The target is a tautomerase from Bacteroidota, and the sequence used here may be just one domain of the enzyme. The binding site is a mostly helical surface bordered by loops, where charged side chains lie beside small hydrophobic patches. The binder is an antibody Fv, numbered sequentially along each chain. Every structure and outcome here is a prediction, with no binding measurements behind it.

Target sequence: MPFVKINLAQNLTEKIKNDISLSVHESLMAHFNVPADDYFHVIHEVRLTDLVYRSGYLNVPHSNNLVFIEITARHGRTVEMKKALYHSIAEKIAARTPVTMDDVFIVLTEVTAENWSFGQGLAQMVL

Starting antibody: VH: EVQLQQSGAEIVRSGASVKLSCAASGFSITFAYIHWVKQRPEQGLEWIGWIFPNNGKAAYAPKFQGKATMTADTSSNTAYLQLSRLTSEDTAVYFCNGEGYYYSNQPLDYWGQGTTLTVSS VL: DVLMTQTPLSLPVSLGDQASISCRSSQSDLLGIPFDFLEWYLQKPGQSPKLLIYKVSKRFSGVPDRFSGSGSGTDFTLKISRVEAEDLGVYYCFQDWDKDDTFGGGTKLEIK

This is the structural model for those sequences.
Amino acid sequence: MPFVKINLAQNLTEKIKNDISLSVHESLMAHFNVPADDYFHVIHEVRLTDLVYRSGYLNVPHSNNLVFIEITARHGRTVEMKKALYHSIAEKIAARTPVTMDDVFIVLTEVTAENWSFGQGLAQMVL
Amino acid sequence: EVQLQQSGAEIVRSGASVKLSCAASGFSITFAYIHWVKQRPEQGLEWIGWIFPNNGKAAYAPKFQGKATMTADTSSNTAYLQLSRLTSEDTAVYFCNGEGYYYSNQPLDYWGQGTTLTVSS
Amino acid sequence: DVLMTQTPLSLPVSLGDQASISCRSSQSDLLGIPFDFLEWYLQKPGQSPKLLIYKVSKRFSGVPDRFSGSGSGTDFTLKISRVEAEDLGVYYCFQDWDKDDTFGGGTKLEIK
């Protein structure tokens, strides 16, 4: 039941933003076994001047097209599954958009089942 | 095996509306871009727009805003193009095209056979 | 508001000739992003268009290697190393980018 927040420059087109979102979802389906209906994404458009970052990190160059992807997922995936997820997201985005693999910045946060509430003020995963 | 089957030819009076269909088999339209393309007799291709059925997002070329309305029904795996306030300029063949990656890094490209629309006075 | 200009409008050839078709974009990038998403289509008489080349230079599945795409910035080229009868028809370039998607005017490849 991943929750995804995508932070990107407001000058990107609707198709590019949609393709980034879809690339994340397809990768979650393939590598985290997420059902197709578990699509919970927020796209946060920001002014280019409000995206503040280094021109590179750990020998990875970053251009003006850097995209920050935050994924919150249930705990329990292996390191191998996480590595496959990151690679799949970056590869799909680079294949489908002008955003390159160097500009796909991902942070994964894992939470346990009791830390989810999907509405009604209930913890549905621990009923 | 993969097909986009378009609805049959239409003859429609000037000023009316028409709704053309594009039914997919062998793949799901949910995660594809469905494009619509106009071709007037002996003329080139004109891009109308695309729709992404999963979330209903769409884009229209400026010439077709207010003229064309794209919709999709994922349960019937069918995309639709509605054209309003028809004139003789709308007489053309209309193609649908399924574009996407279908869980791969290589594009997919499927075209319907085209629907001939004739607008009579 | 990107315009795609194709030249020539008509290209008469003999079978076995090389052919070269040009496509020019009115802009070198969109929103600071290079036009790396130029496509080439072939439409044979009475048929739907078919994808030949995507991302400037990548051949679509099943497309013969006599087709090649190149270019950068505003200028793009489709080349056919040895024209065969099945290659005859109208070629279109296409920019695939949101509401700025547009086709070039077409180039008819035909027998001299």
């Amino acid at each position: 039941m991943p929750f995804v927040k995508i932070n990107l420059a407001q000058n990107l087109t609707e198709k590019i933003k949609n393709d980034i979102s879809l690339s994340v979802h397809e990768s979650l389906m393939a590598h985290f076994n997420v059902p197709a209906d578990d699509y919970f994404h927020v796209i946060h458009e920001v002014r280019l001047t409000d995206l503040v970052y280094r021109s590179g990190y750990l020998n990875v160059p970053h251009s003006n097209n850097l995209v920050f992807i935050e994924i919150t997922a249930r705990h329990g995936r292996t390191v191998e599954m996480k590595k496959a997820l990151y690679h799949s997201i970056a590869e799909k985005i680079a294949a489908r958009t002008p955003v390159t693999m160097d500009d796909v910045f991902i942070v994964l946060t894992e939470v346990t089942a009791e830390n989810w509430s999907f509405g009604q003020g209930l913890a549905q995963m621990v009923l | 095996e993969v097909q986009l089957q378009q609805s049959g030819a239409e003859i429609v009076r000037s000023g009316a509306s028409v709704k053309l269909s594009c039914a997919a088999s062998g793949f799901s339209i949910t995660f594809a871009y469905i494009h619509w393309v106009k071709q007037r007799p002996e003329q080139g291709l004109e891009w109308i727009g695309w729709i992404f059925p999963n979330n209903g997002k769409a884009a229209y070329a400026p010439k077709f805003q207010g003229k064309a309305t794209m919709t999709a029904d994922t349960s019937s795996n069918t995309a639709y193009l509605q054209l309003s306030r028809l004139t003789s300029e709308d007489t053309a063949v209309y193609f649908c095209n399924g574009e996407g990656y279908y869980y791969s890094n290589q594009p997919l490209d499927y075209w319907g056979q085209g629907t001939t629309l004739t607008v009579s006075s | 508001d990107v315009l795609m200009t194709q030249t020539p409008l008509s290209l008469p050839v003999s079978l076995g000739d090389q052919a070269s078709i040009s496509c020019r974009s009115s802009q070198s990038d969109l929103l600071g992003i290079p036009f790396d998403f130029l496509e080439w289509y072939l439409q044979k008489p009475g048929q739907s268009p078919k994808l030949l080349i995507y991302k400037v230079s990548k051949r679509f599945s099943g497309v013969p290697d006599r087709f090649s795409g190149s270019g950068s910035g505003t200028d793009f080229t489709l080349k056919i190393s040895r024209v065969e009868a099945e290659d005859l028809g109208v070629y279109y370039c296409f920019q695939d980018w949101d509401k700025d998607d547009t086709f070039g005017g077409g180039t008819k490849l035909e027998i001299k």

In the starting model, heavy-chain E99 and light-chain D96 form salt bridges with target K15, while heavy-chain K57 pairs with target E14. Heavy-chain aromatic rings cover the area around target N18 and L22, and light-chain CDR-L1 reaches from target N11 across to P98. Each mutant is compared with the baseline, the best design so far.

## Heavy-chain Y103A and N105G, light-chain W97F

Together, heavy-chain Y103A and N105G and light-chain W97F are predicted to impair binding. In the baseline, heavy-chain Y103 rests against target E26 and M29, heavy-chain N105 hydrogen-bonds to target E91, and light-chain W97 covers target T13 and I16.

All three replacements are smaller, so lost contact surface is a plausible cause. The mutant cannot be placed reliably on the target, however, and the starting design is kept.

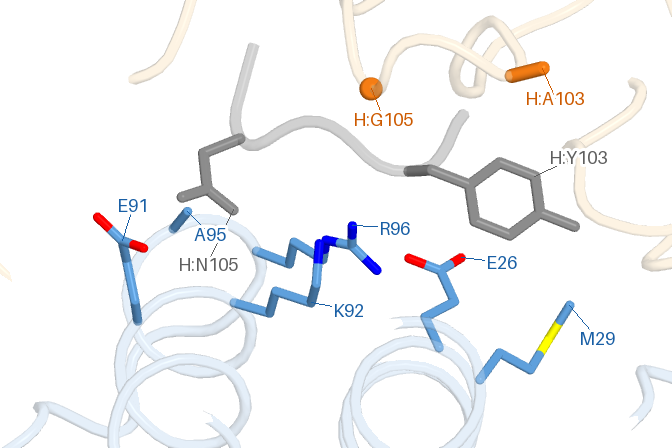
Heavy-chain N105G and Y103A are overlaid on the baseline pose near target E26, M29, E91 and A95, with old side chains gray, new ones orange and target residues blue. Each close-up shows one of several predicted models, with close polar atoms joined by dashes; the discussion ignores those that don't recur across predictions.

## Heavy-chain F52Q and Y103W, light-chain W97R

Predicted affinity is lower with heavy-chain F52Q and Y103W plus light-chain W97R. Polar side chains replace the rings of heavy-chain F52, against target N18 and L22, and light-chain W97, against target T13 and I16. Meanwhile, the ring facing target E26 and M29 grows. Hydrophobic contact may suffer, but the mutant's pose is uncertain and no single mutation can be blamed.

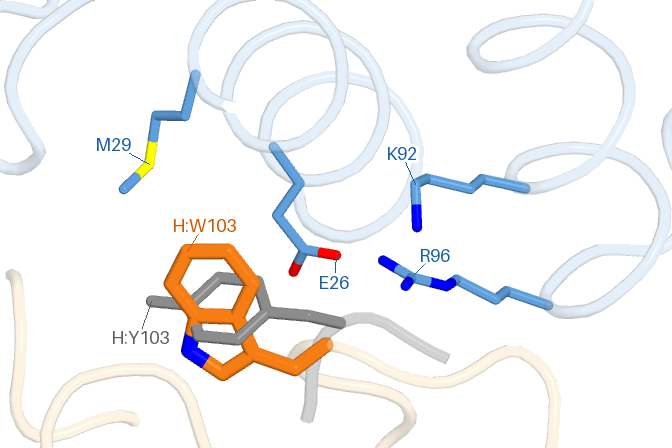
Heavy-chain Y103W is shown with target E26, M29, K92 and R96.

## Light-chain L31M

On its own, light-chain L31M is disfavored by the calculation. The original leucine, in CDR-L1, makes a backbone hydrogen bond to target N11. Methionine could in principle do the same, and with no dependable model of the new complex, the contacts leave this result unexplained.

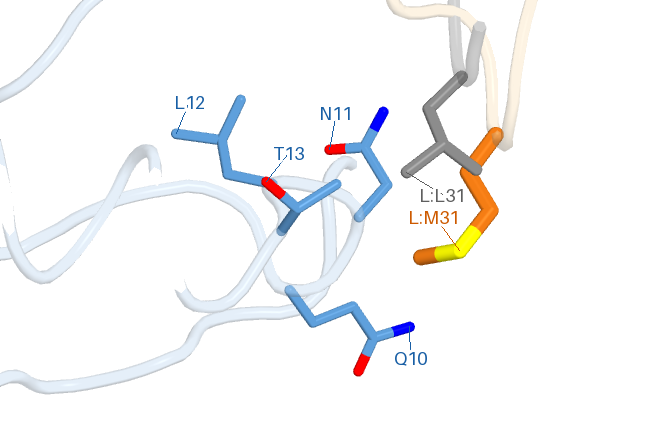
Light-chain L31M appears beside target Q10, N11, L12 and T13.

## Heavy-chain N105P, light-chain K55F

Computed binding goes down sharply when heavy-chain N105P is paired with light-chain K55F. The original asparagine hydrogen-bonds to target E91, and the lysine to the backbone of target A94. Neither new side chain can donate a hydrogen bond, and proline also restricts the shape of CDR-H3. These changes could loosen the hold on this helix, though no reliable pose emerges to confirm it.

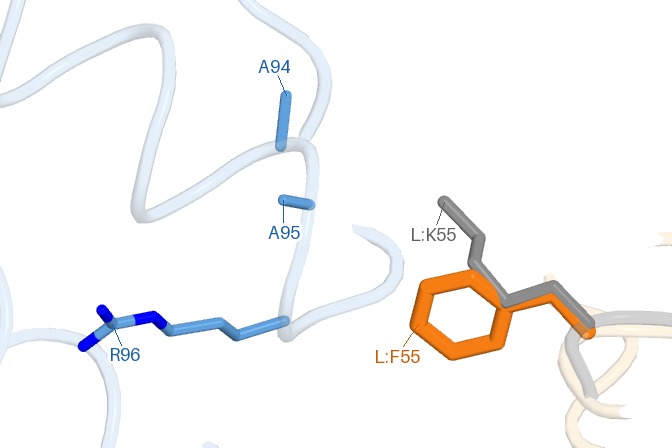
Light-chain K55F is superimposed on the baseline pose beside target A94, A95 and R96.

## Heavy-chain F31I, K57N and S104Q

The heavy-chain combination F31I, K57N and S104Q is predicted to be strongly deleterious. In the baseline, F31 nestles against target L22, H25 and Y39, K57 forms the salt bridge with target E14, and S104 makes a backbone hydrogen bond to target R96. Giving up both a flat ring and a complementary charge is probably costly, although where this mutant would sit is unclear.

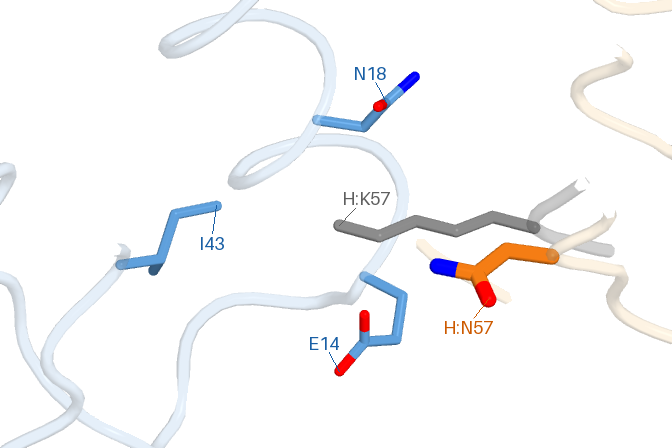
Heavy-chain K57N is laid onto the baseline pose with target E14, N18 and I43.

## Heavy-chain F31Y

With heavy-chain F31Y alone, predicted affinity is much lower. The mutation adds only a hydroxyl to the CDR-H1 ring that meets target L22, H25 and Y39, yet the complex can no longer be modelled with confidence. One inference is that this spot suits phenylalanine closely, with little room or no partner for a polar tip. The starting design remains the baseline.

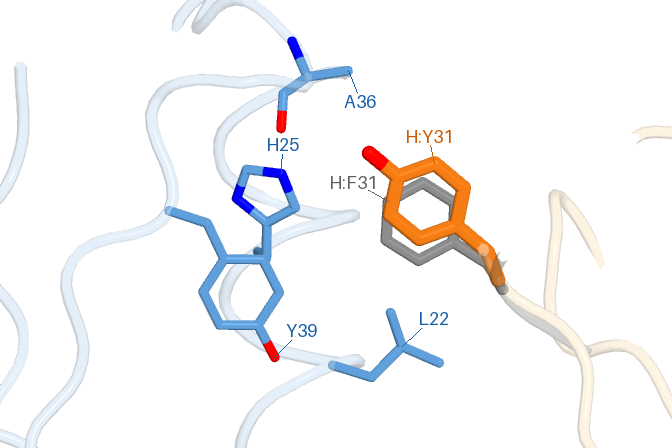
Heavy-chain F31Y is overlaid on the baseline pose among target L22, H25, A36 and Y39.

## Heavy-chain N54H

Heavy-chain N54H is predicted to improve binding. The asparagine in CDR-H2 only grazes target Y39, whereas histidine settles against it, probably because an imidazole offers a tyrosine more flat surface than a small amide does. Elsewhere, light-chain D96 adds close contact with target K15 to its salt bridge. This mutant becomes the baseline.

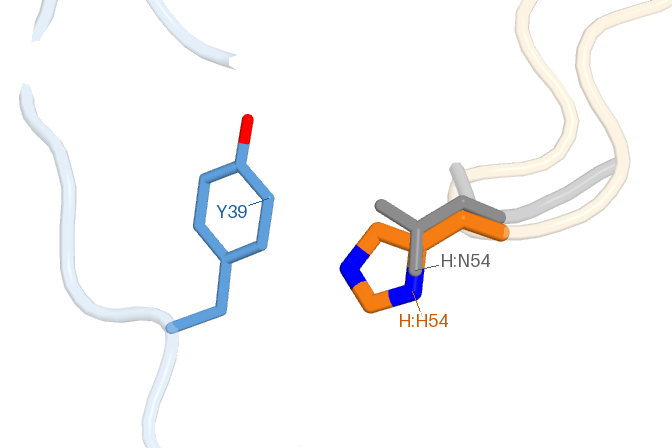
Heavy-chain N54H is shown next to target Y39.

## Heavy-chain N55E, light-chain I33R and P34F

The calculation strongly disfavors heavy-chain N55E combined with light-chain I33R and P34F. In the current baseline, heavy-chain N55 hydrogen-bonds to target N18, light-chain I33 lies against target L12 and N65, and light-chain P34 skims target P98.

The mutations put charges at two neutral contact positions and remove a proline that may shape CDR-L1. Any of these could matter, and the new pose is too uncertain to say more. None is kept.

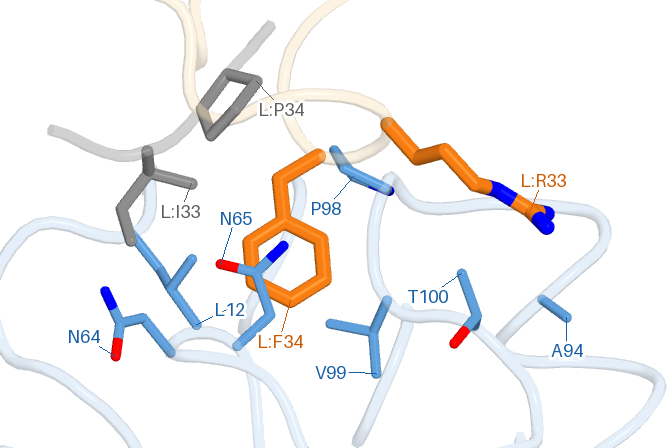
Light-chain I33R and P34F are placed on the baseline pose near target L12, N65 and P98.

## Heavy-chain H54N and Y101R, light-chain D96G

Computed binding goes down with heavy-chain H54N and Y101R plus light-chain D96G. Reverting to asparagine leaves only a glancing contact with target Y39. The new arginine still lies against target R96, as the tyrosine did, but brings like charges together. Glycine removes the light-chain salt bridge to target K15, and heavy-chain S104 also loses its backbone hydrogen bond to target R96.

Each change is a plausible cost, though their shares cannot be separated. The baseline keeps heavy-chain H54.

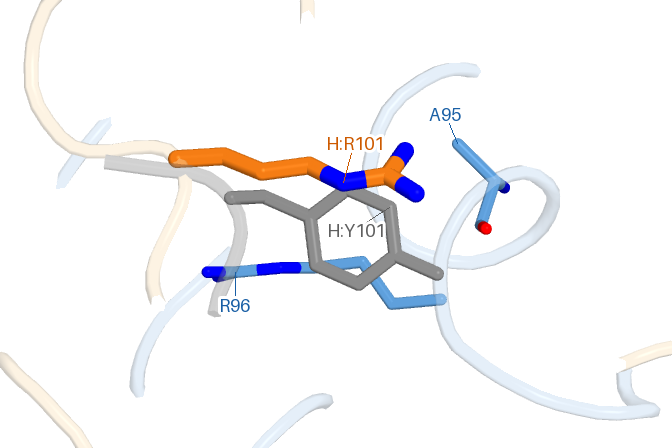
Heavy-chain Y101R is drawn with target A95 and R96.

## Light-chain D36H

Light-chain D36H is predicted to impair binding severely. The aspartate in CDR-L1 has no persistent contact with the target, while histidine leans against target P98. That added contact does not explain the decline, and it shows that touching more of the target need not help. The aspartate stays.

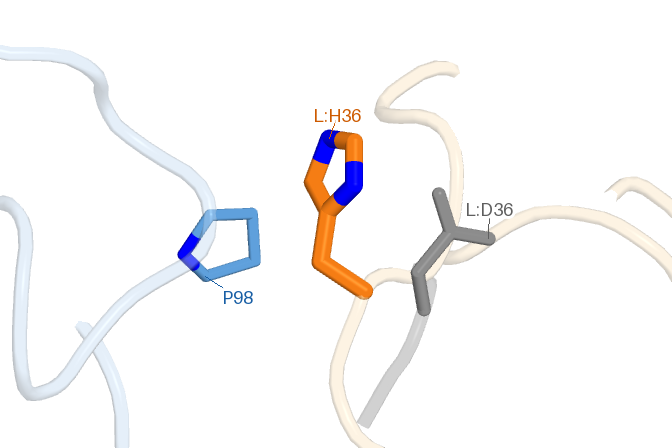
Light-chain D36H appears with target P98.

## Heavy-chain F52Y, light-chain L31N

Predicted affinity is higher with heavy-chain F52Y and light-chain L31N. The tyrosine keeps the old ring's contact with target N18 but not with L22. The asparagine stays against target N11, as leucine did, and hydrogen-bonds to that residue's backbone. In CDR-H3, heavy-chain N105 gains a hydrogen bond to target R96, while heavy-chain Y103 loses contact with target M29.

More polar side chains may suit positions that face target asparagines, but neither mutation is tested alone. Both enter the baseline.

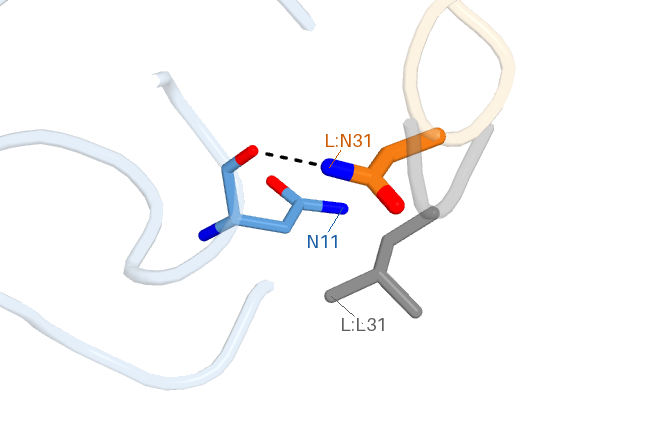
Light-chain L31N is shown beside target N11.

## Light-chain D36H on the updated baseline

In this new background, light-chain D36H is predicted to be deleterious. Neither aspartate nor histidine holds a steady contact with the target here, and heavy-chain Y103 regains its contact with target M29. Since histidine is disfavored whether or not it reaches the target, the aspartate may contribute indirectly, through loop shape or overall charge. The baseline is unchanged.

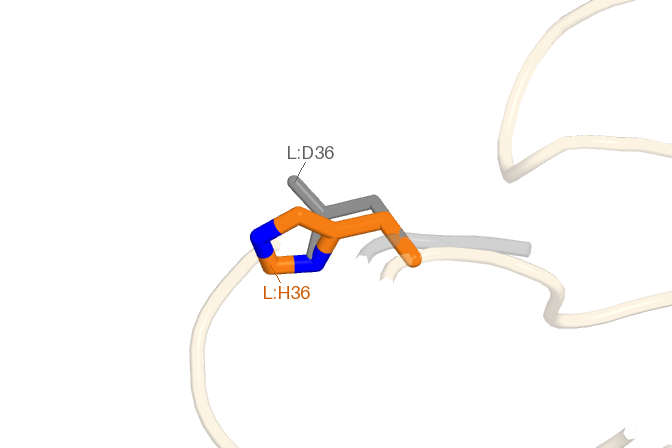
Light-chain D36H is shown with no target residue near enough to draw.

## Heavy-chain Y33H, Y102D and Y103L

Computed binding goes up with heavy-chain Y33H, Y102D and Y103L. In CDR-H1, Y33 contacts target K15 and D19, hydrogen-bonding to D19 and to the K15 backbone. The smaller histidine stays against target K15 and bonds to target N18 instead.

In CDR-H3, Y102 brushes target E26 and Y103 makes a backbone hydrogen bond to it. Their replacements make only faint contact, D102 with target R96 and L103 with target K92. An acid near these basic residues may be helpful, though the credit belongs to the set as a whole. All three mutations are carried forward.

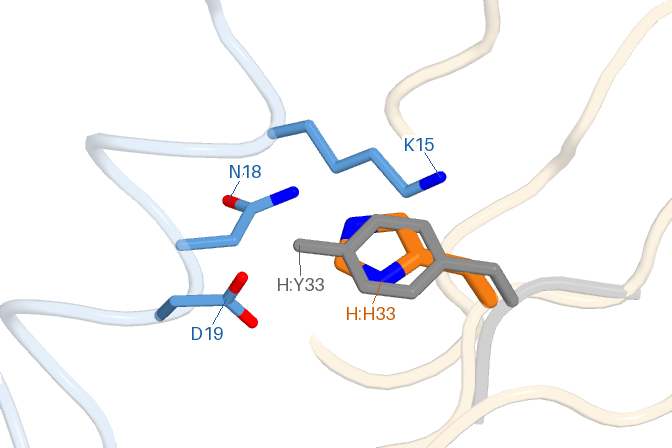
Heavy-chain Y33H is drawn with target K15, N18 and D19.

## Heavy-chain Y52W, light-chain F37H

Heavy-chain Y52W with light-chain F37H gives a far lower predicted affinity. Tryptophan reaches target L22 as well as N18, but nearby heavy-chain N55 loses its hydrogen bond to target N18. Light-chain F37 lies snugly across target R96, T97 and P98, which histidine hardly reaches. Crowding in CDR-H2, lost packing in CDR-L1, or both may be responsible, and neither mutation is kept.

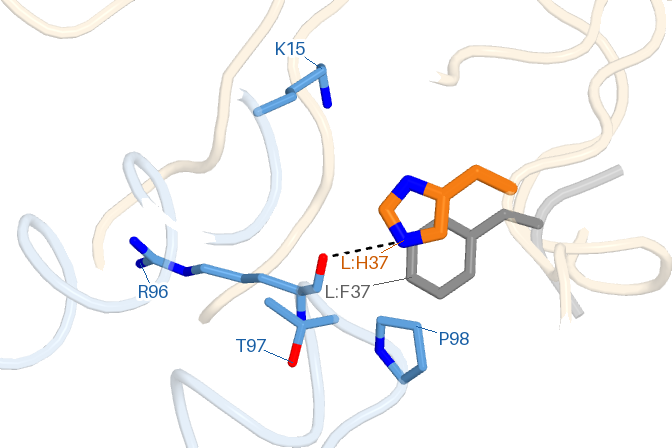
Light-chain F37H is shown with target K15, R96, T97 and P98.

## The resulting design and what the target wants

The best design carries heavy-chain Y33H, F52Y, N54H, Y102D and Y103L, together with light-chain L31N. The calculation favors it by a wide margin over the start, and its interface is modelled with confidence.

Final antibody: VH: EVQLQQSGAEIVRSGASVKLSCAASGFSITFAHIHWVKQRPEQGLEWIGWIYPHNGKAAYAPKFQGKATMTADTSSNTAYLQLSRLTSEDTAVYFCNGEGYDLSNQPLDYWGQGTTLTVSS VL: DVLMTQTPLSLPVSLGDQASISCRSSQSDLNGIPFDFLEWYLQKPGQSPKLLIYKVSKRFSGVPDRFSGSGSGTDFTLKISRVEAEDLGVYYCFQDWDKDDTFGGGTKLEIK

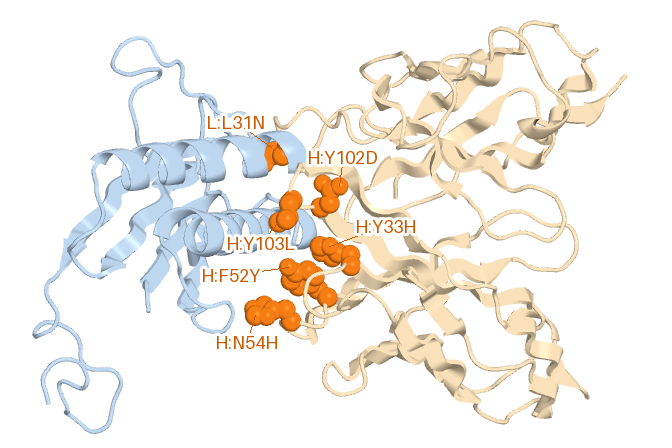
The whole final complex is shown with the target pale blue, the antibody pale orange and side chains that differ from the start as orange spheres.

The predictions favor a binder that matches the charges and polar groups of the helix bearing target E14, K15 and N18. That means acids at heavy-chain 99 and light-chain 96 for target K15, lysine at heavy-chain 57 for target E14, and heavy-chain H33 and N55 as hydrogen-bond partners for target N18. Heavy-chain W50 and Y52 lay rings against the same helix, while light-chain D98 bonds to its backbone.

On either side, the favored design fits rings and hydrophobic groups closely to the surface. Heavy-chain F31 meets target L22 and Y39, and heavy-chain H54, the only predicted gain traced to a single mutation, also rests against that tyrosine. Light-chain I33 and F37 cover the region around target P98, and heavy-chain Y101 lies along target R96. Light-chain N31 and K55 and heavy-chain N105 add hydrogen bonds to target N11, A94 and R96, respectively.

The clearest changes to avoid are heavy-chain F31Y and light-chain D36H and L31M, each disfavored alone. With less certainty, the combined mutants also argue against removing salt bridges, placing positive charge beside target R96, or making light-chain 33 and 37 polar.